Nanobody designs against rice actin-depolymerizing factor 4

The target was actin-depolymerizing factor 4 from Oryza sativa subsp. japonica.

Target sequence: MANSSSGVAIHDDCKLKFNELQSKRMHRFITFMMDNKGKEIIVDKIGDRTTSYEDFTSSLPEGDCRFAIYDFDFLTAEDVPKSRIFYILWSPDNAKVRSKMLYASSNERFKKELNGIQLEVQATDAGEISLDALKDRVK

Starting nanobody, numbered sequentially rather than by an antibody scheme: EVQLVESGGGLVQPGGSLTLSCAASGFNIGSYTIAWYRQAPGKKRELVAFIRPGGGERYMDSVKGRFTISRDNAKNSVYLQMNSLRAEDTAVYYCAAFSNTNDSSSWGQGTLVTVSS

The two are predicted to dock like this:
Amino acid sequence: MANSSSGVAIHDDCKLKFNELQSKRMHRFITFMMDNKGKEIIVDKIGDRTTSYEDFTSSLPEGDCRFAIYDFDFLTAEDVPKSRIFYILWSPDNAKVRSKMLYASSNERFKKELNGIQLEVQATDAGEISLDALKDRVK
Amino acid sequence: EVQLVESGGGLVQPGGSLTLSCAASGFNIGSYTIAWYRQAPGKKRELVAFIRPGGGERYMDSVKGRFTISRDNAKNSVYLQMNSLRAEDTAVYYCAAFSNTNDSSSWGQGTLVTVSS
Repeated sequence: MANSSSGVAIHDDCKLKFNELQSKRMHRFITFMMDNKGKEIIVDKIGDRTTSYEDFTSSLPEGDCRFAIYDFDFLTAEDVPKSRIFYILWSPDNAKVRSKMLYASSNERFKKELNGIQLEVQATDAGEISLDALKDRVK
Repeated sequence: EVQLVESGGGLVQPGGSLTLSCAASGFNIGSYTIAWYRQAPGKKRELVAFIRPGGGERYMDSVKGRFTISRDNAKNSVYLQMNSLRAEDTAVYYCAAFSNTNDSSSWGQGTLVTVSS
């Protein structure tokens, strides 16, 4: 209902799908995008728990921005199984400047709507969100 | 309050089978990662298998293909089906529940599995 300070609304499905991932672990990843008019953030793609990491990274366009949620599973050094929910701002170098600015200005508001994010990454290429990069962020 | 109670342990011959149960009370297991650990006499406790809320099962290499972990949310229970048992599987088996939101854990008191002729 309420718009962000950037004037961008958030479609209700964004929070609903995030909650499915966060509380019930139903999804491996969710990507989000601006609608065609740049006025509303909407759900783009959803990956189930069988989705490979390569399928996730392939879902991120080389020439445009996305917001993404990825549920990263790992074992601690003490063999304790854990997961961490990453929020990713995907902002590749080849994206239009206007798109980068719109996503950047909406980022903090959108992030706050997704209660339960544990780690955050801004990335301009797939190397910044490699499995090793995510593993280095968790302890 | 919050409790995990293991059952199903016992004496079994090599090649035999057992089903371990982990019954939870005081919380719903559906939102927790549930793991089985085991500890042989004089050894450190080791992870055996776990199941995440979304159903992702994982097994240590030494039990893969022989053990199966499963979850029954209606009974608030997790099971470990152990087939083709070997002497080295002899241990006290523990179940544990891990919360991903506050890093808390709960542990059962253990059930003894002895694999011997």

Nothing was measured; every structure and outcome here is a computed prediction.

The first mutant was G56N/R58Y/F98H/N100I. In the binder's CDR2, Gly56 and Arg58 had no steady partners; in CDR3, Phe98 lay against target Val80 and Pro81, and the Asn100 backbone hydrogen-bonded to target Gln118. Modelled in complex, the mutant seemed a stronger binder and became the working design. Asn56 hydrogen-bonded to target Arg28 and Arg49, while Ile100 met target Arg25 through packing and a backbone hydrogen bond. His98 kept the old packing, and Tyr58 stayed free. Engaging the arginines plausibly helped, though no swap was isolated.

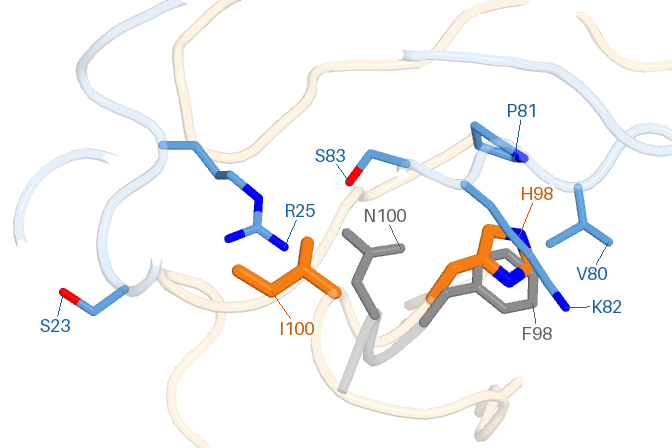
N100I and F98H beside target Arg25, Val80 and Pro81, with old side chains gray, new ones orange and target residues blue. Throughout, dashed lines are the polar contacts of just the one model drawn; some don't hold up in repeat predictions, and the text doesn't count them.

T33I/R52T/I100N changed Thr33 in CDR1, which touched target Pro81, and Ile100, which touched target Arg25. It also replaced Arg52 in CDR2, which packed against target Asp73 and Pro81, formed a salt bridge with Asp73 and hydrogen-bonded to the target backbone at Phe74 and Lys82. Predicted binding was impaired, and the swaps were dropped. Ile33 reached target Lys82, Asn100 bonded to target Ser83 and Tyr58 to target Arg28 and Asp73, but Thr52 only grazed the surface. The gains probably could not replace the arginine's bonds.

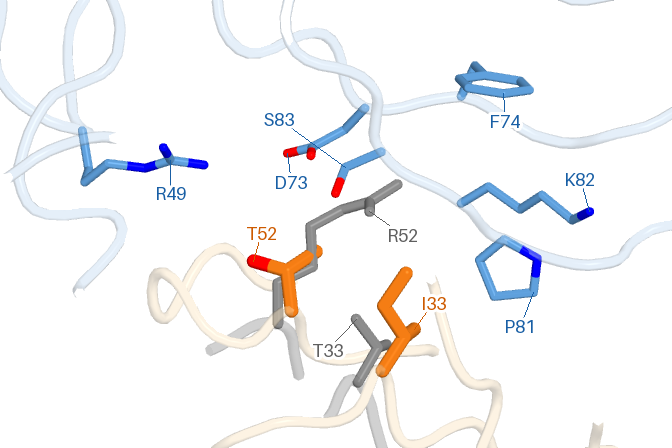
R52T and T33I near target Asp73, Pro81 and Lys82.

R52T/P53I/N56D/I100N repeated two of those swaps and changed Pro53, which rested on target Arg25, and Asn56, the partner of target Arg28 and Arg49. Modelled recognition was far poorer than in the working design. Ile53 kept the packing and CDR3 gained backbone hydrogen bonds, but Thr52 held nothing. Asp56 formed salt bridges with both target arginines while sitting close to target Asp73, so repulsion may have compounded the loss of Arg52.

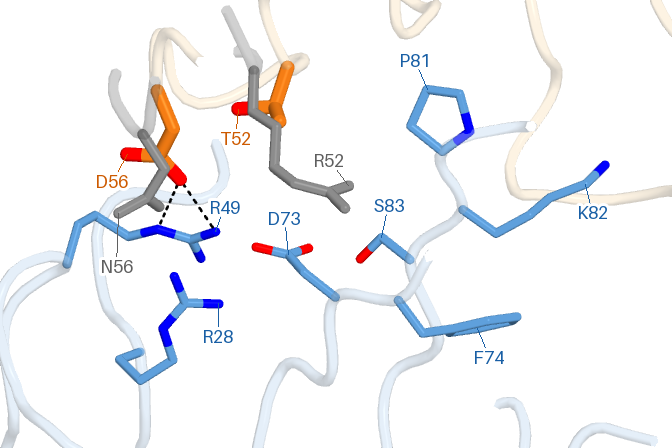
N56D and R52T near target Arg28, Arg49 and Asp73.

G30S/R52T/I100N again replaced the partners of target Asp73 and Arg25, along with Gly30, which had no lasting contact. Predicted affinity fell sharply. The binder could not be placed reliably, so no contacts were available to explain the fall.

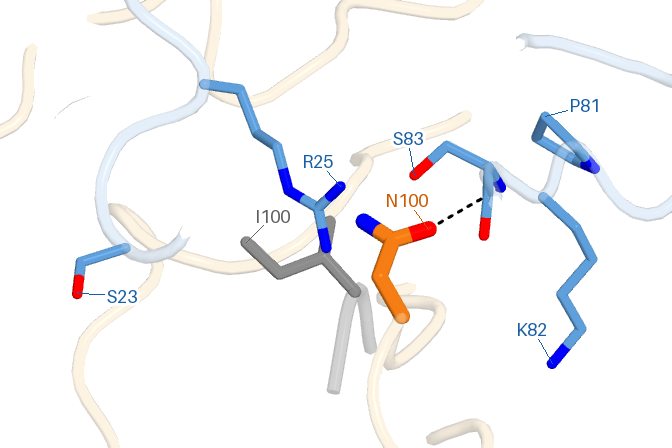
I100N with target Ser23, Arg25 and Ser83.

T33I was then tried alone, at the threonine resting against target Pro81. The complex was predicted to be more stable, and the swap joined the working design. Ile33 packed against both Pro81 and Lys82 of the target. A larger nonpolar side chain probably suited the proline ring and the hydrocarbon stretch of the lysine.

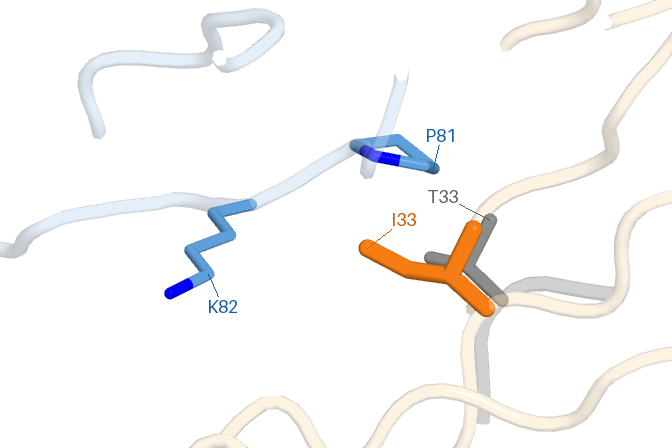
T33I beside target Pro81 and Lys82.

R52T by itself replaced the arginine that linked target Asp73 with the nearby target backbone. In the modelled complex this mutant seemed a much weaker binder. Thr52 only brushed target Arg49 and Asp73, and binder Pro53 and Ile100 lost their packing against target Arg25. Tyr58 bonded to target Asp73 and Ile100 found target Ser83 and Arg84, apparently too little to make up for arginine's reach and charge.

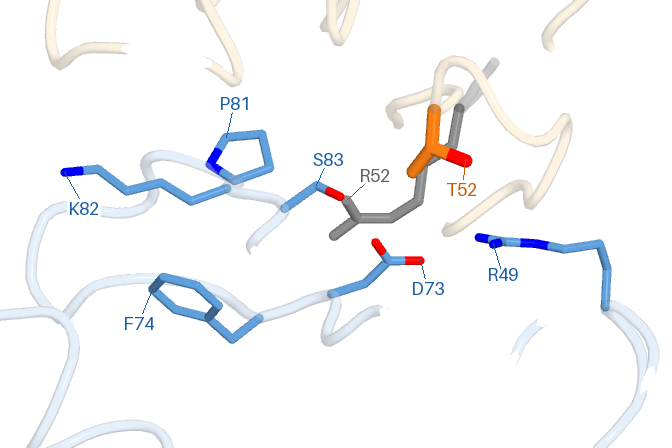
R52T near target Arg49, Asp73, Phe74 and Lys82.

G54H added a side chain where the binder's glycine skimmed target Lys24, Arg25 and Arg49. Computed binding was impaired, so glycine stayed. His54 packed against target Lys24, Arg25 and Met26 and hydrogen-bonded to their backbone. However, Ile33 lost target Lys82, Arg52 lost its bond to target Phe74, and Pro53 lost target Arg25. Making room for the ring may have displaced more valuable contacts.

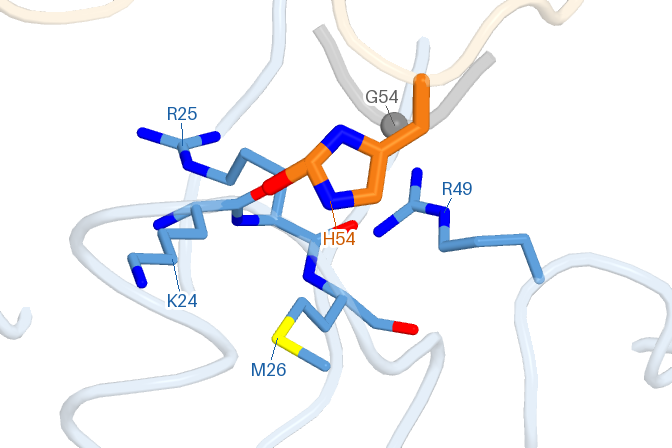
G54H beside target Lys24, Arg25 and Met26.

I33M/R52F/N56Q altered the binder's packing against target Pro81 and Lys82, its salt bridge to Asp73 and its hydrogen bonding to Arg49. Predicted recognition was much poorer than in the working design. Met33 extended to target Ser83, and Gln56 still bonded to target Arg49. Phe52 lay against target Asp73 without the salt bridge or backbone bonds, suggesting that bulk was no substitute for polar chemistry there.

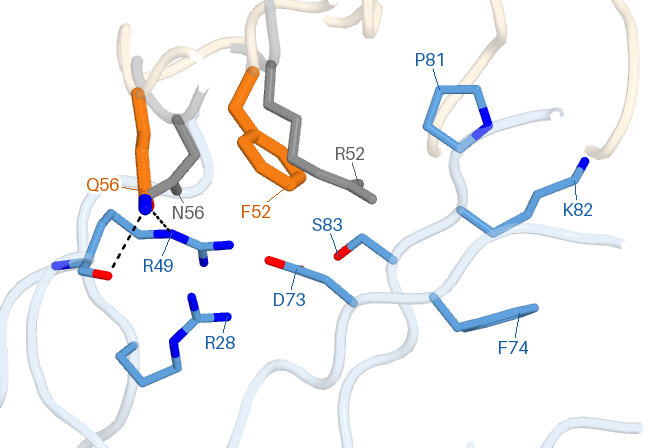
R52F and N56Q near target Arg28, Arg49 and Asp73.

S31T/R52T/T101R combined the swap opposite target Asp73 with changes at Ser31, which had no steady partner, and Thr101, which grazed target Gln118. Predicted affinity dropped steeply. Thr31 remained free, Arg101 brushed target Gln22 and Ser23, and Thr52 hardly reached target Asp73. Pro53 also came off target Arg25. The resemblance to R52T alone made the missing arginine the likeliest cause.

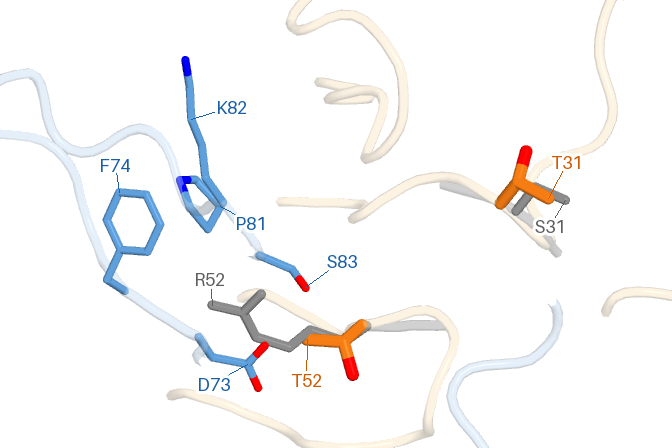
R52T and S31T with target Asp73, Phe74 and Lys82.

I34M/R52T/N56E/I100V changed the noncontacting Ile34 and the partners of target Asp73, Arg49 and Arg25. The computed complex was far less stable. Met34 made no contact, Val100 packed against target Arg25 and Ser83, and Glu56 formed salt bridges with target Arg28 and Arg49. Like aspartate before it, Glu56 lay near target Asp73, which had lost its arginine partner. Both acids were tried only alongside R52T, so their own cost remained uncertain.

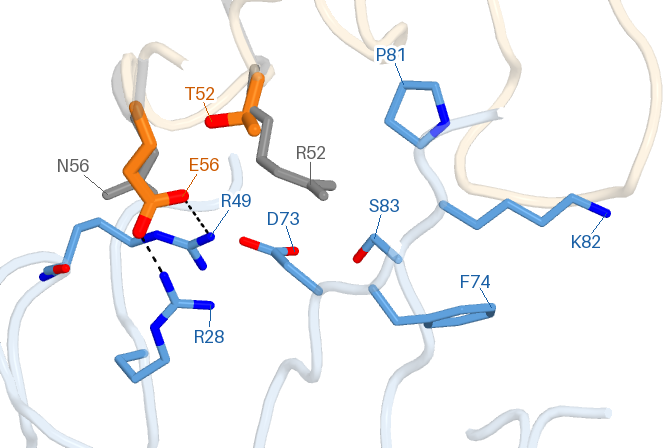
N56E and R52T near target Arg28, Arg49 and Asp73.

R52E/P53D/G54D/H98W put acids along the CDR2 stretch facing target Asp73, Arg25 and Lys24, and enlarged the ring lying on target Val80 and Pro81. As modelled, the mutant seemed a far weaker binder. It adopted a different pose, with binder Glu52 paired with target Arg98 and binder Trp98 against target Val97 and Met101. Charge reversal opposite target Asp73 may have disfavored the original site, although the bulky tryptophan could also have contributed.

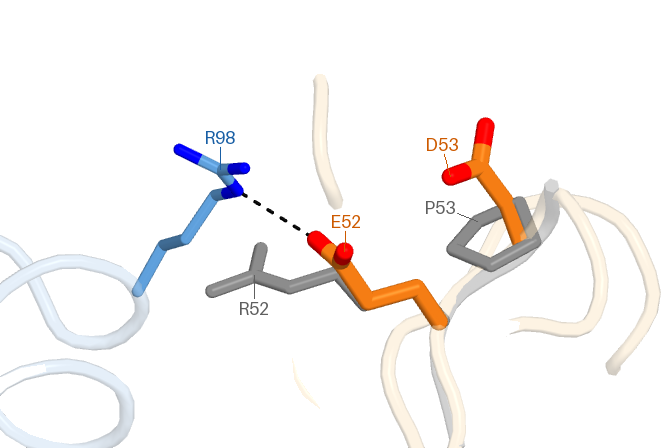
R52E and P53D with target Arg98, the old binder superimposed on the new pose.

P53V/T101R/N102D replaced the proline against target Arg25, the threonine grazing target Gln118 and an asparagine with no regular partner. Predicted binding was slightly improved, and all three swaps entered the working design. Val53 kept the packing against target Arg25, while Arg101 and Asp102 made no steady contact. The contacts did not explain this small gain.

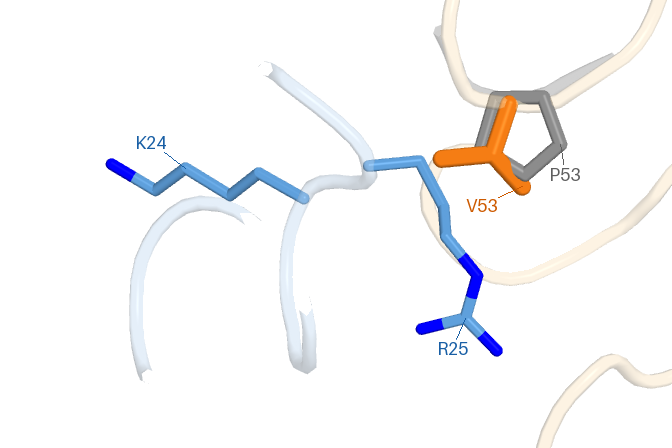
P53V beside target Lys24 and Arg25.

I33K/G54Y/I100N changed the isoleucines resting on target Pro81, Lys82 and Arg25, and the glycine skimming target Lys24, Arg25 and Arg49. Modelled recognition was far poorer than in the working design, and no dependable pose emerged. A positive charge near target Lys82, crowding at binder position 54 and lost nonpolar packing were all possible reasons.

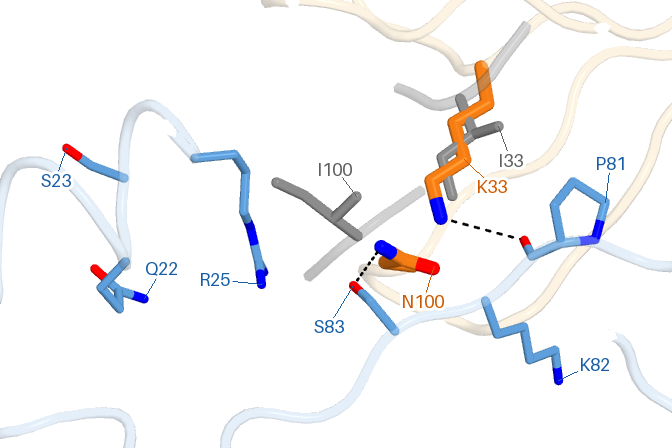
I33K and I100N with target Arg25, Pro81 and Lys82.

R52T was tried again on the updated working design, where Arg52 still held target Asp73 and the backbone of target Phe74 and Lys82. Predicted affinity stayed about the same, and arginine was retained. Thr52 made only glancing contact, while Tyr58 hydrogen-bonded to target Arg28 and Asp73. Those tyrosine bonds had also appeared in a mutant that fared worse. The comparison with the earlier lone R52T suggested that P53V/T101R/N102D had reduced dependence on Arg52, though the contacts did not show how.

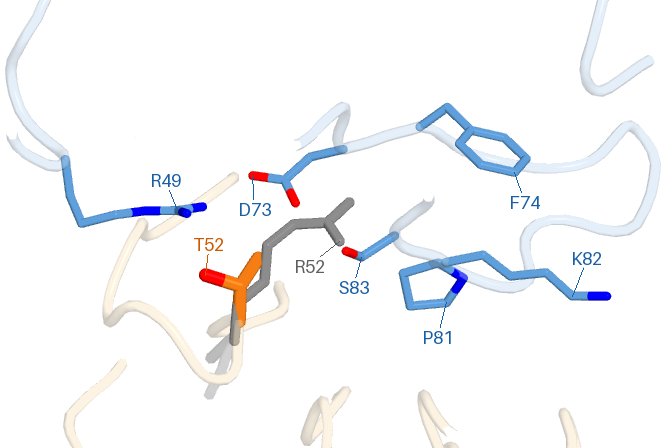
R52T with target Arg49, Asp73 and Phe74.

G30S/R52T/E57I replaced the same partner of target Asp73, together with Gly30 and Glu57, neither of which held the target. The modelled complex was about equally stable, and the working design was unchanged. Ser30 and Ile57 found no partners, and Thr52 scarcely met target Asp73. No new Tyr58 bonds appeared, which argued against them as the reason threonine was tolerated.

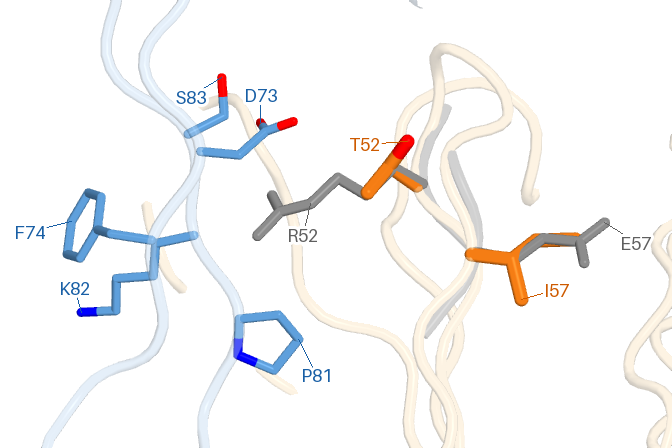
R52T and E57I with target Asp73, Phe74 and Lys82.

I33K/R52K/H98M/D103T changed the residues covering target Val80, Pro81 and Lys82, the arginine at target Asp73, and Asp103, which formed salt bridges with target Lys82 and Arg84. The modelled mutant seemed a much weaker binder and had no trustworthy placement. Removing an acid and adding a lysine near that basic stretch may have hurt, but the swaps could not be separated.

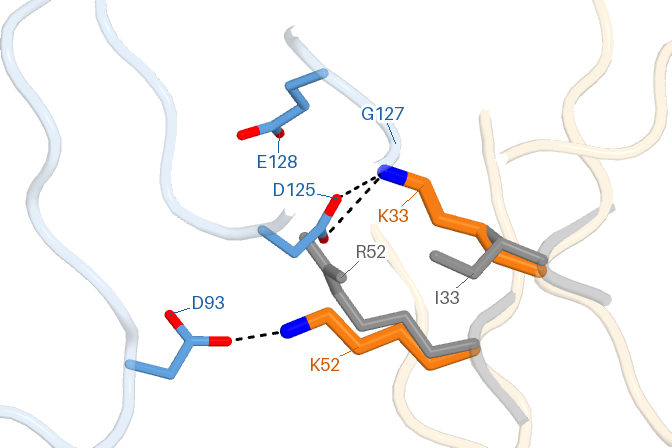
R52K and I33K with target Asp93, Asp125 and Glu128, the old binder superimposed on the new pose.

R52D reversed the charge of the residue bonded to target Asp73, Phe74 and Lys82. Predicted binding was severely impaired, and the swap was dropped. Asp52 sat near the like charge of target Asp73. Despite some new contacts nearby, Val53 lost target Arg25, and Asn56 lost its bonds to target Arg28 and the Arg49 backbone. Since neutral threonine was tolerated in this same design, repulsion was a likelier cause than the lost salt bridge alone.

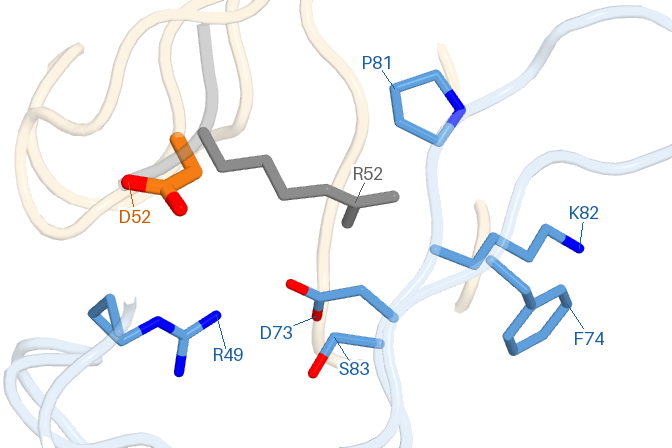
R52D near target Arg49, Asp73 and Lys82.

The best design carried T33I/P53V/G56N/R58Y/F98H/N100I/T101R/N102D. It was predicted to bind far better than the starting nanobody, with a confidently modelled interface.

Final sequence: EVQLVESGGGLVQPGGSLTLSCAASGFNIGSYIIAWYRQAPGKKRELVAFIRVGGNEYYMDSVKGRFTISRDNAKNSVYLQMNSLRAEDTAVYYCAAHSIRDDSSSWGQGTLVTVSS

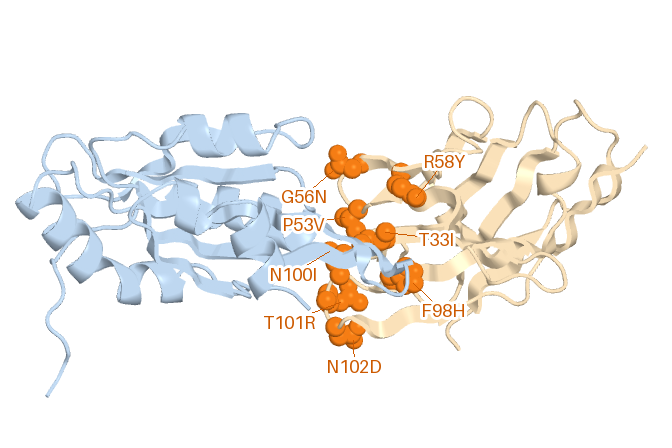
The final complex, with the target pale blue, the binder pale orange and side chains differing from the start as orange spheres.

The predictions favored a binder that covered the target's strand residues with nonpolar packing and met the surrounding charges with polar partners. Isoleucine at binder position 33, against target Pro81 and Lys82, was the only gain traced to a single swap. Around it, binder Phe50 and His98 covered target Pro81, Leu47 lay against target Leu75 and Asp79, and Tyr37 bonded to the target's Asp79 backbone. Binder Val53 and Ile100 packed against target Arg25, neutral Asn56 bonded to target Arg28 and Arg49, and acidic Asp103 paired with target Lys82 and Arg84. None of these surrounding positions was tested alone.

At binder position 52, the predictions most consistently favored arginine, which reached both target Asp73 and the neighboring backbone; threonine matched it only after P53V/T101R/N102D. They disfavored an acid at 52 and favored keeping glycine at 54, where histidine added contacts but disturbed its neighbors. Lysine at 33 and acids at 56 also looked best avoided, though that evidence came only from combined swaps.